# Fitting a minibinder to the surface of RsmD

A protein surface that mixes hydrophobic side chains with lysine, arginine and exposed backbone poses an awkward problem. A binder has to cover the greasy parts while replacing the hydrogen bonds that polar groups would otherwise make with water. The site here lay on 16S rRNA (guanine(966)-N(2))-methyltransferase RsmD, from the bacterial division WOR-3.

Target sequence: MRVSSGRYKGRELEYPRAGLRPTKAITRQAMFNIIGTRVRGARACDLYAGGGSLGIEALSRGAASVVFIEQQATVLRFLRANVRGLPDATVIRGDVLRVLKKLADAGFDLVLADPPYLHELVQATIDRSAEFGVLGPDGWFVAEHHRREMPLAPAGWEMVKQGDYGDTMVSVMRRMA

Starting minibinder, 72 residues: DIEELYERLKRAAKRLEKNPSNKRILDRWLERVRRLRDGGGDEEDREVVIAVARQLIDAVENGLIPLADDSQ

Computed backbone of the complex, before any changes:
Amino acid sequence: MRVSSGRYKGRELEYPRAGLRPTKAITRQAMFNIIGTRVRGARACDLYAGGGSLGIEALSRGAASVVFIEQQATVLRFLRANVRGLPDATVIRGDVLRVLKKLADAGFDLVLADPPYLHELVQATIDRSAEFGVLGPDGWFVAEHHRREMPLAPAGWEMVKQGDYGDTMVSVMRRMA
Amino acid sequence: DIEELYERLKRAAKRLEKNPSNKRILDRWLERVRRLRDGGGDEEDREVVIAVARQLIDAVENGLIPLADDSQ
């Protein structure tokens, strides 16, 4: 798959033949259309990064930096290859739910999450992100999830938008003012 | 180099004296970097602390965090 816009447009991302799929191009495009100029200069975090398609797209569109979180060693090999040569990308191996505690009060401008479908990870990830204050006061949390796993905004957060793209949904949340 | 990271983050936090909400964030991460420098930090957290510290340093140095916290 290829980066769709920005300074790395056309960059080819390597993925294994099976077992790891990039975020669908239409969903990724929709996510970044919603995010718009908020990506510019953002300190971002890519949770469940996979091969890095979301975080790398963010860098291409002007994010200042992205921290990528991925647990699986075989996936990490592709992720590290895909971010090779990108100076503002940092890869951390870890279980997202454990790493979120370590990110307490990080204050990210943009958090991107594409958890494995139908494992009850979407709500857990959002709840832990709110519990530990990883999202900054003006930041957006953007999740891709299955339509059968609809998240609720936790206390102190609000839903900004939800997009329907078939089996795939995009939910955008932020902290209440 | 953890010592260099500490000094850069310390300088970045000092620049935010008029932005107390962001200064609190940087001061928290400065303390975490100090602990790693001094051998008292949780080594399991090392990668995360370095990653976030670098983001914060770069954001202040590149003018992405305002130096004063303007109320609205």

The binder met the target mainly through its second and third helices. A script chose substitutions, and each new design was compared with the working design, the best one up to that point. Every structure and outcome here was computed, and none was measured in an experiment.

## The end of helix 3 and the following loop

The first design changed Leu64 to His, and the modelled interaction got much stronger. Both side chains, in the loop after helix 3, rested against the target's Gly41 and Ala64, so the contacts did not explain the gain. His64 was carried forward.

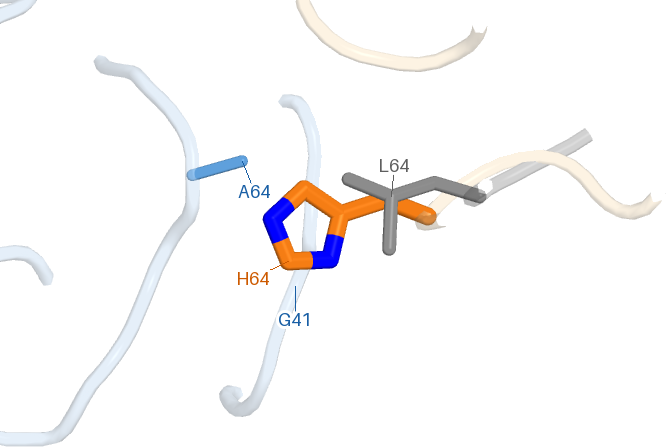
Leu64 to His beside target Gly41 and Ala64, with the old side chain gray, the new one orange and target residues blue. In every panel, a dashed line is a polar contact in that particular model; some don't hold up in repeat predictions, and the text doesn't count them.

Changing Ala59 to Arg in helix 3 made binding far less likely, by the model. Alanine had sat against the target's Arg43, and the variant could not be placed reliably. A long cation probably suited neither the space nor the neighboring charge.

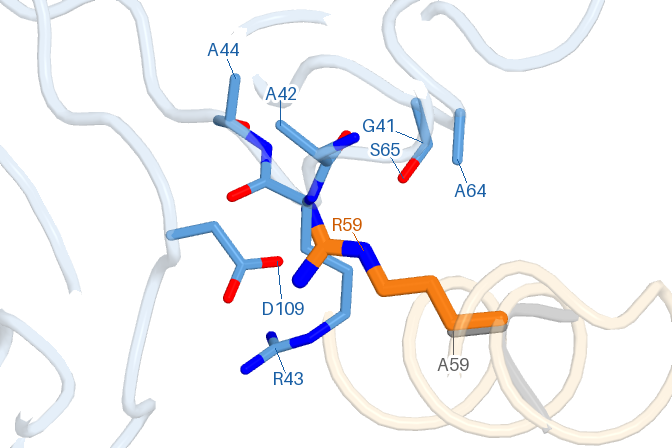
Ala59 to Arg, laid onto the earlier pose near target Arg43, Ala64 and Ser65.

A design combining Glu44 to Tyr, Leu56 to Tyr and Ala59 to Gly came out far behind in the prediction. Glu44 had made a backbone hydrogen bond with the target's Lys102, while the other two had touched its Arg43. No dependable binding geometry emerged. Bulky rings or a helix loosened by glycine could have been responsible.

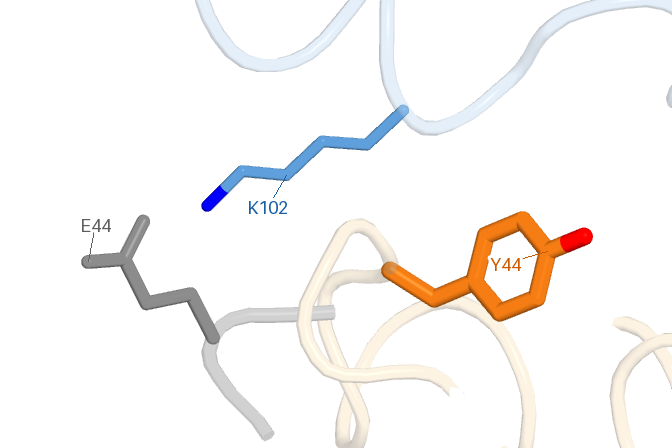
Glu44 to Tyr, superimposed on the earlier pose beside target Lys102.

## Helix 2 and the start of helix 3

Together, Ile25 to Leu, Glu44 to Gly and Ala51 to Asn were expected to reduce affinity sharply. Ile25, on helix 2, had only grazed the target's loop from Asp105 to Gly107, while Glu44 had met its Lys102 and Ala51 its Thr90. The variant's position was uncertain. Glycine may have destabilized helix 3, or asparagine crowded the threonine.

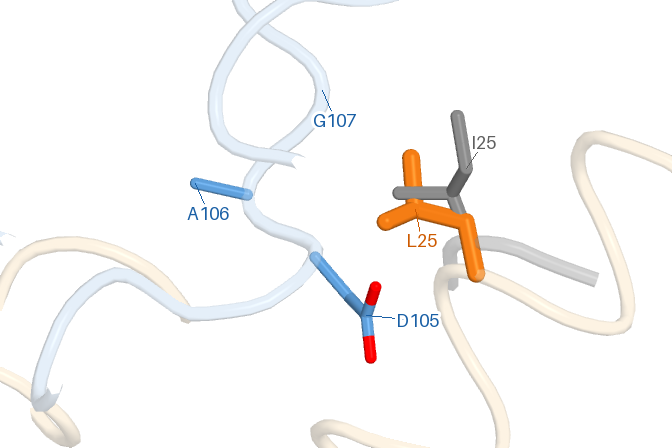
Ile25 to Leu near target Asp105, Ala106 and Gly107.

With Glu44 to Leu alone, the modelled interaction got stronger. In place of the backbone hydrogen bond, leucine lay against the target's Val99 and Lys102, and the binder's Asp42 gained a salt bridge to that lysine. Lysine has a hydrocarbon stem and a charged tip, so this arrangement plausibly served both. Leu44 joined the working design.

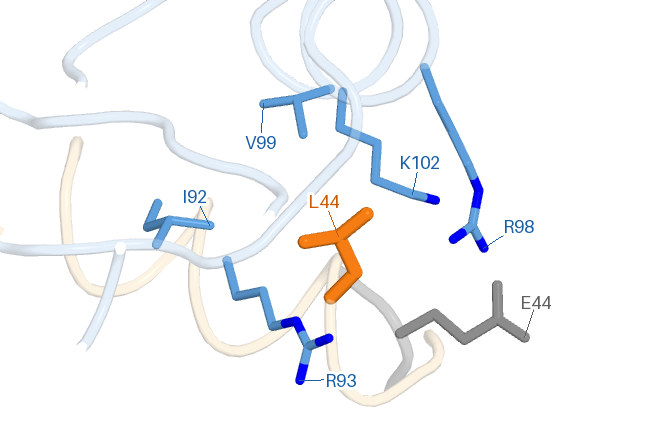
Glu44 to Leu among target residues including Val99 and Lys102.

The next design carried Trp29 to Arg, Leu44 to Ala and Leu56 to Lys, and was much less likely to bind, by the model. Trp29, on helix 2, had covered the target's Leu103, Asp105 and Ala106 and hydrogen-bonded to the Asp105 backbone. The leucines had covered its Val99, Lys102 and Arg43. Losing three hydrophobic side chains probably removed too much packing, though no trustworthy pose was available to show it.

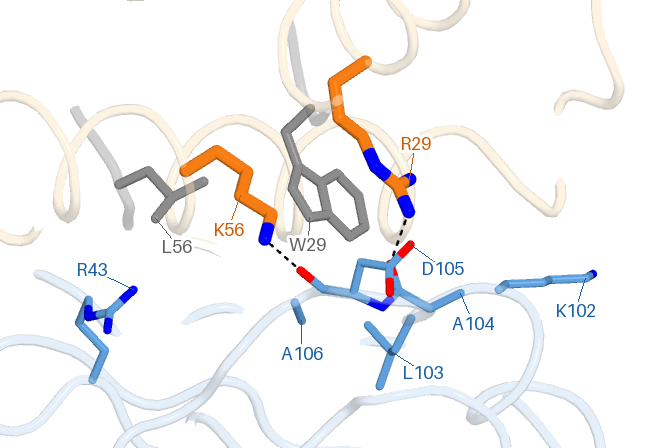
Trp29 to Arg and Leu56 to Lys, with target Arg43 and Lys102 through Ala106.

Combining Trp29 to Phe, Asp42 to Ser and Leu56 to Gln weakened the modelled interaction. Phenylalanine, smaller and lacking the indole NH, lost the backbone hydrogen bond and the contact with target Leu103. Serine gave up the salt bridge to target Lys102. Gln56 left the target's Arg43 to bond with its Ala106 backbone, and the binder's Gln55 lost its hydrogen bond to that arginine. New packing by the binder's Ile25, Val52 and Ile65 apparently did not compensate.

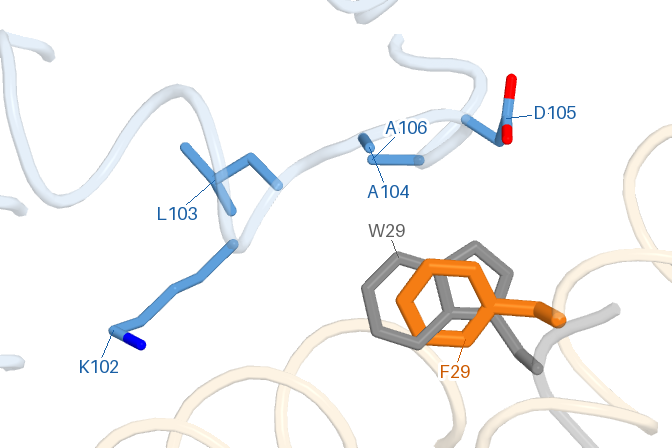
Trp29 to Phe beside target Leu103, Asp105 and Ala106.

## The middle of helix 3 and the binder's periphery

Ile25 to Val, Trp29 to Phe and Gln55 to Glu, made together, fell far behind in the prediction. Val25 remained marginal, and Phe29 touched only the target's Ala106. On helix 3, Glu55 formed a salt bridge with target Arg43 but lost the Val67 contact and a hydrogen bond to the target's Ala44 backbone. Glutamate lacks glutamine's hydrogen-bond donor, which may have mattered, although its effect was not isolated.

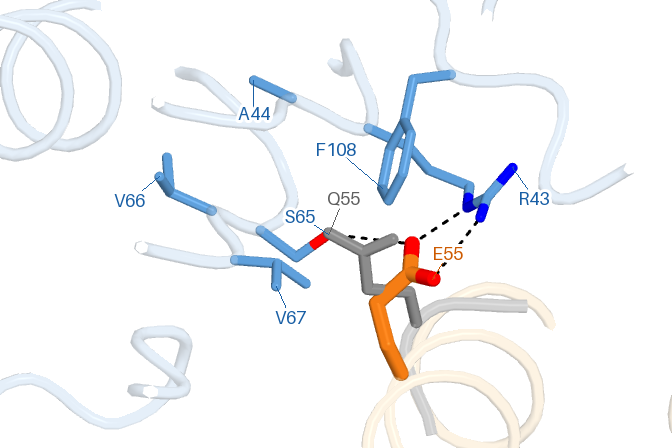
Gln55 to Glu with target Arg43, Ala44, Ser65 and Val67.

Changing Leu56 to Ala was expected to reduce affinity greatly. Alanine scarcely reached the target's Arg43, and the binder's Gln55 lost both its packing and its hydrogen bond there. Leucine seemed to hold the arginine where glutamine could engage it.

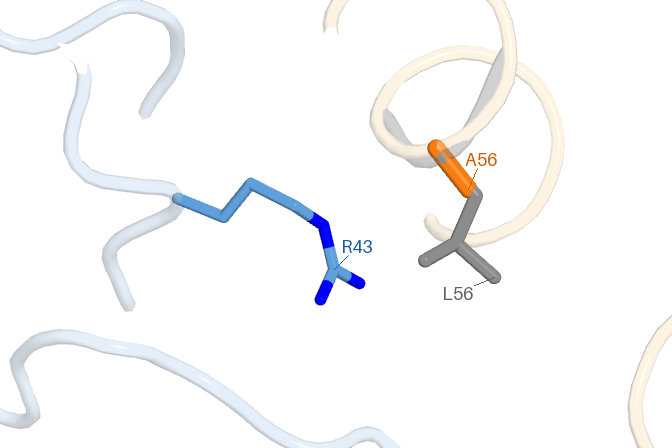
Leu56 to Ala next to target Arg43.

Asp1 to Gly left the prediction essentially unchanged. Neither residue at the binder's N-terminus made a lasting contact with the target, and the working design kept Asp1.

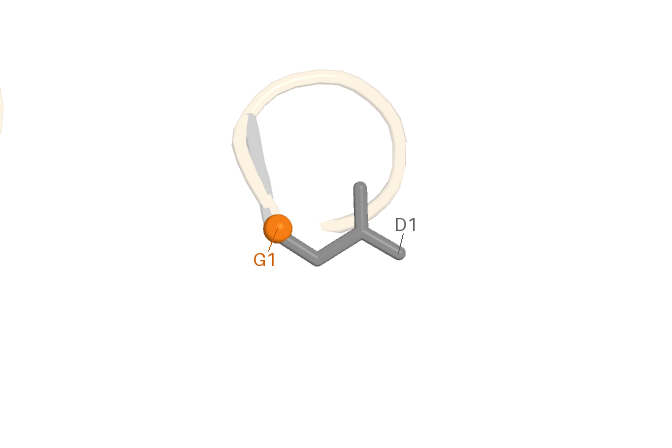
Asp1 to Gly, with no target residue close enough to draw.

After a change of Gln55 to Met, the modelled interaction got much weaker. Glutamine had hydrogen-bonded to the target's Arg43, Ser65 and Ala44 backbone. Methionine lay against its Arg43 and Phe108 but made none of those bonds, suggesting that similar size could not replace the amide.

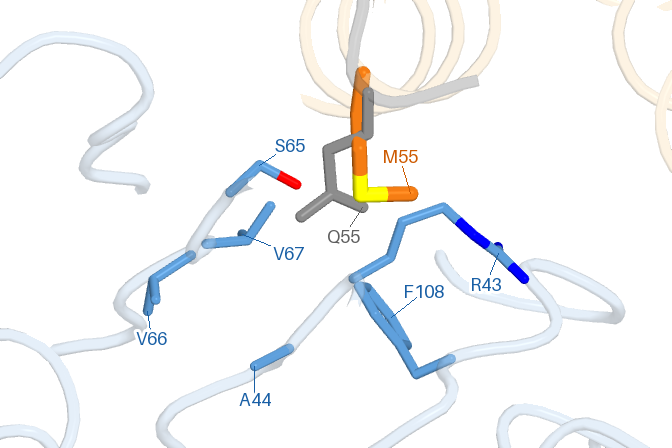
Gln55 to Met with target Arg43, Ala44, Ser65 and Phe108.

A design with Glu7 to Gln, Ser21 to Gln and Asn22 to Lys came out ahead in the prediction. None of the original residues had made steady contact. On helix 2, the longer Gln21 now reached the target's Pro137, and Lys22 formed a salt bridge with its Asp109, while Gln7 on helix 1 stayed out of the interface. The new contacts offered a likely explanation, but no substitution was tested alone. All three were carried forward.

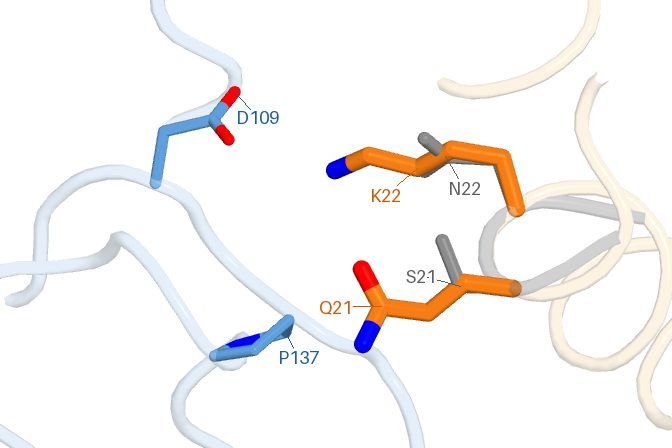
Ser21 to Gln and Asn22 to Lys beside target Asp109 and Pro137.

With Arg11 to Ala, binding was about as likely as before, by the model. This helix 1 position had no consistent target partner in either form, and Arg11 stayed.

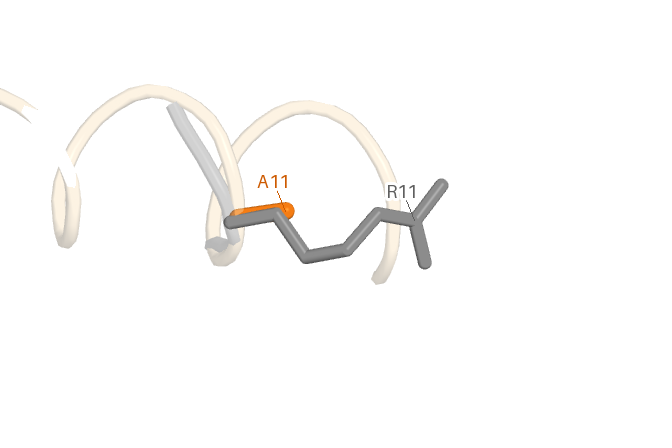
Arg11 to Ala, with no target residue near enough to show.

## Along helix 3

Gln55 to Arg put the design far behind in the prediction. Arginine gave up glutamine's three hydrogen-bond partners and bonded instead to the target's Thr90 and the backbone of its Pro87 and Ala89. The binder's Ala51 also lost contact with Thr90. The longer side chain apparently could not fit the original site.

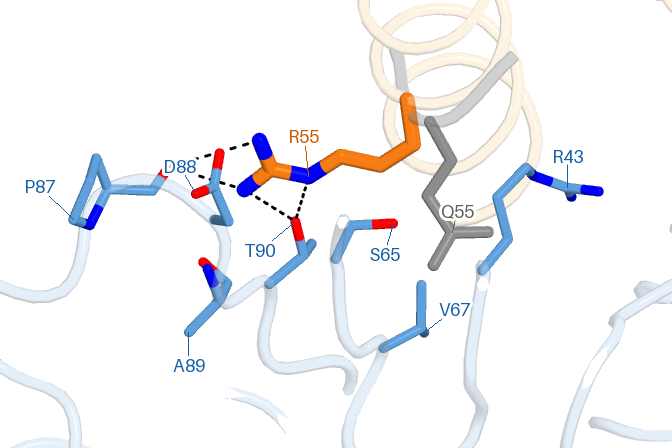
Gln55 to Arg with target Arg43, Ser65 and Pro87 through Thr90.

The combination of Glu47 to Asp, Gln55 to Met and His64 to Leu was expected to reduce affinity substantially. Position 47 only brushed the target's Ile92 in either form. Met55 again lacked the hydrogen bonds, Leu64 touched target Ala64 but not Gly41, and the binder's Lys22 lost its salt bridge. Met55 and Leu64 had each fared poorly in single comparisons, so both probably contributed.

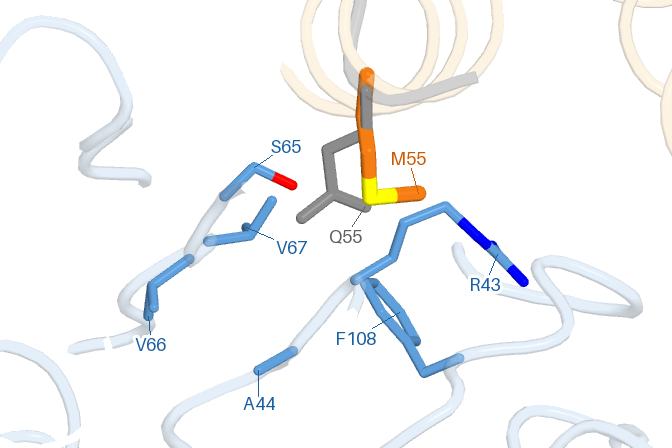
Gln55 to Met near target Arg43, Ser65, Val67 and Phe108.

Changing Ala59 to Pro made the modelled interaction far weaker. Contact with the target's Arg43 disappeared at this position, as did the binder's Lys22 salt bridge and His64 packing. Proline lacks a backbone NH and may have distorted helix 3, shifting distant contacts.

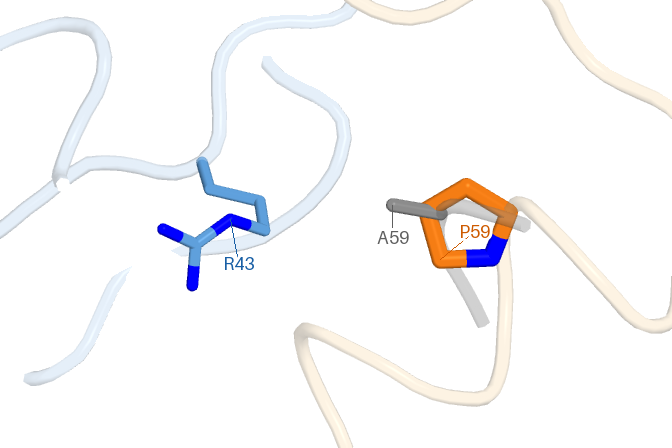
Ala59 to Pro beside target Arg43.

## The whole interface

The best design carried Glu7 to Gln, Ser21 to Gln, Asn22 to Lys, Glu44 to Leu and Leu64 to His. It came out far ahead of the start in the prediction, with a confidently modelled interface.

Final sequence: DIEELYQRLKRAAKRLEKNPQKKRILDRWLERVRRLRDGGGDELDREVVIAVARQLIDAVENGHIPLADDSQ

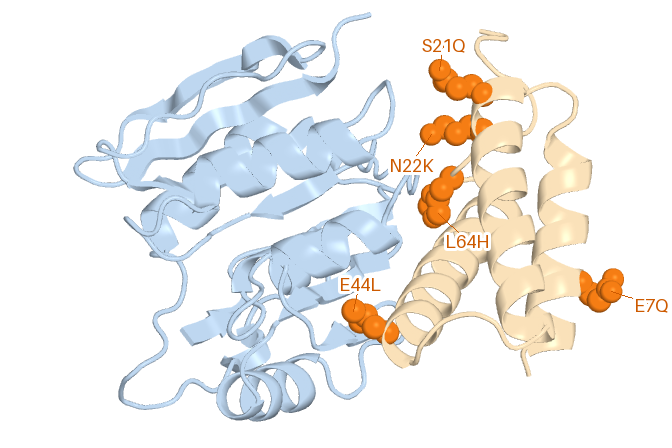
The final complex, with the target pale blue, the binder pale orange and side chains that differ from the start as orange spheres.

Around the target's Arg43, the predictions favored an amide at binder position 55, a supporting leucine at 56 and a small, helix-friendly alanine at 59, with histidine over leucine at 64 in the following loop. Around the target's Lys102, they favored hydrophobic Leu44 and Val48 alongside acidic Asp42 and Asp45. On helix 2, the preferred design used Trp29 for packing and a backbone hydrogen bond, Gln21 for reach, and Lys22 and Arg28 to pair with the target's Asp109 and Asp105.

The predictions argued against methionine or arginine at binder position 55, alanine at 56, and arginine or proline at 59. Replacing Trp29 or putting glycine into helix 3 also looked unfavorable, though those substitutions were only tried in combination with others.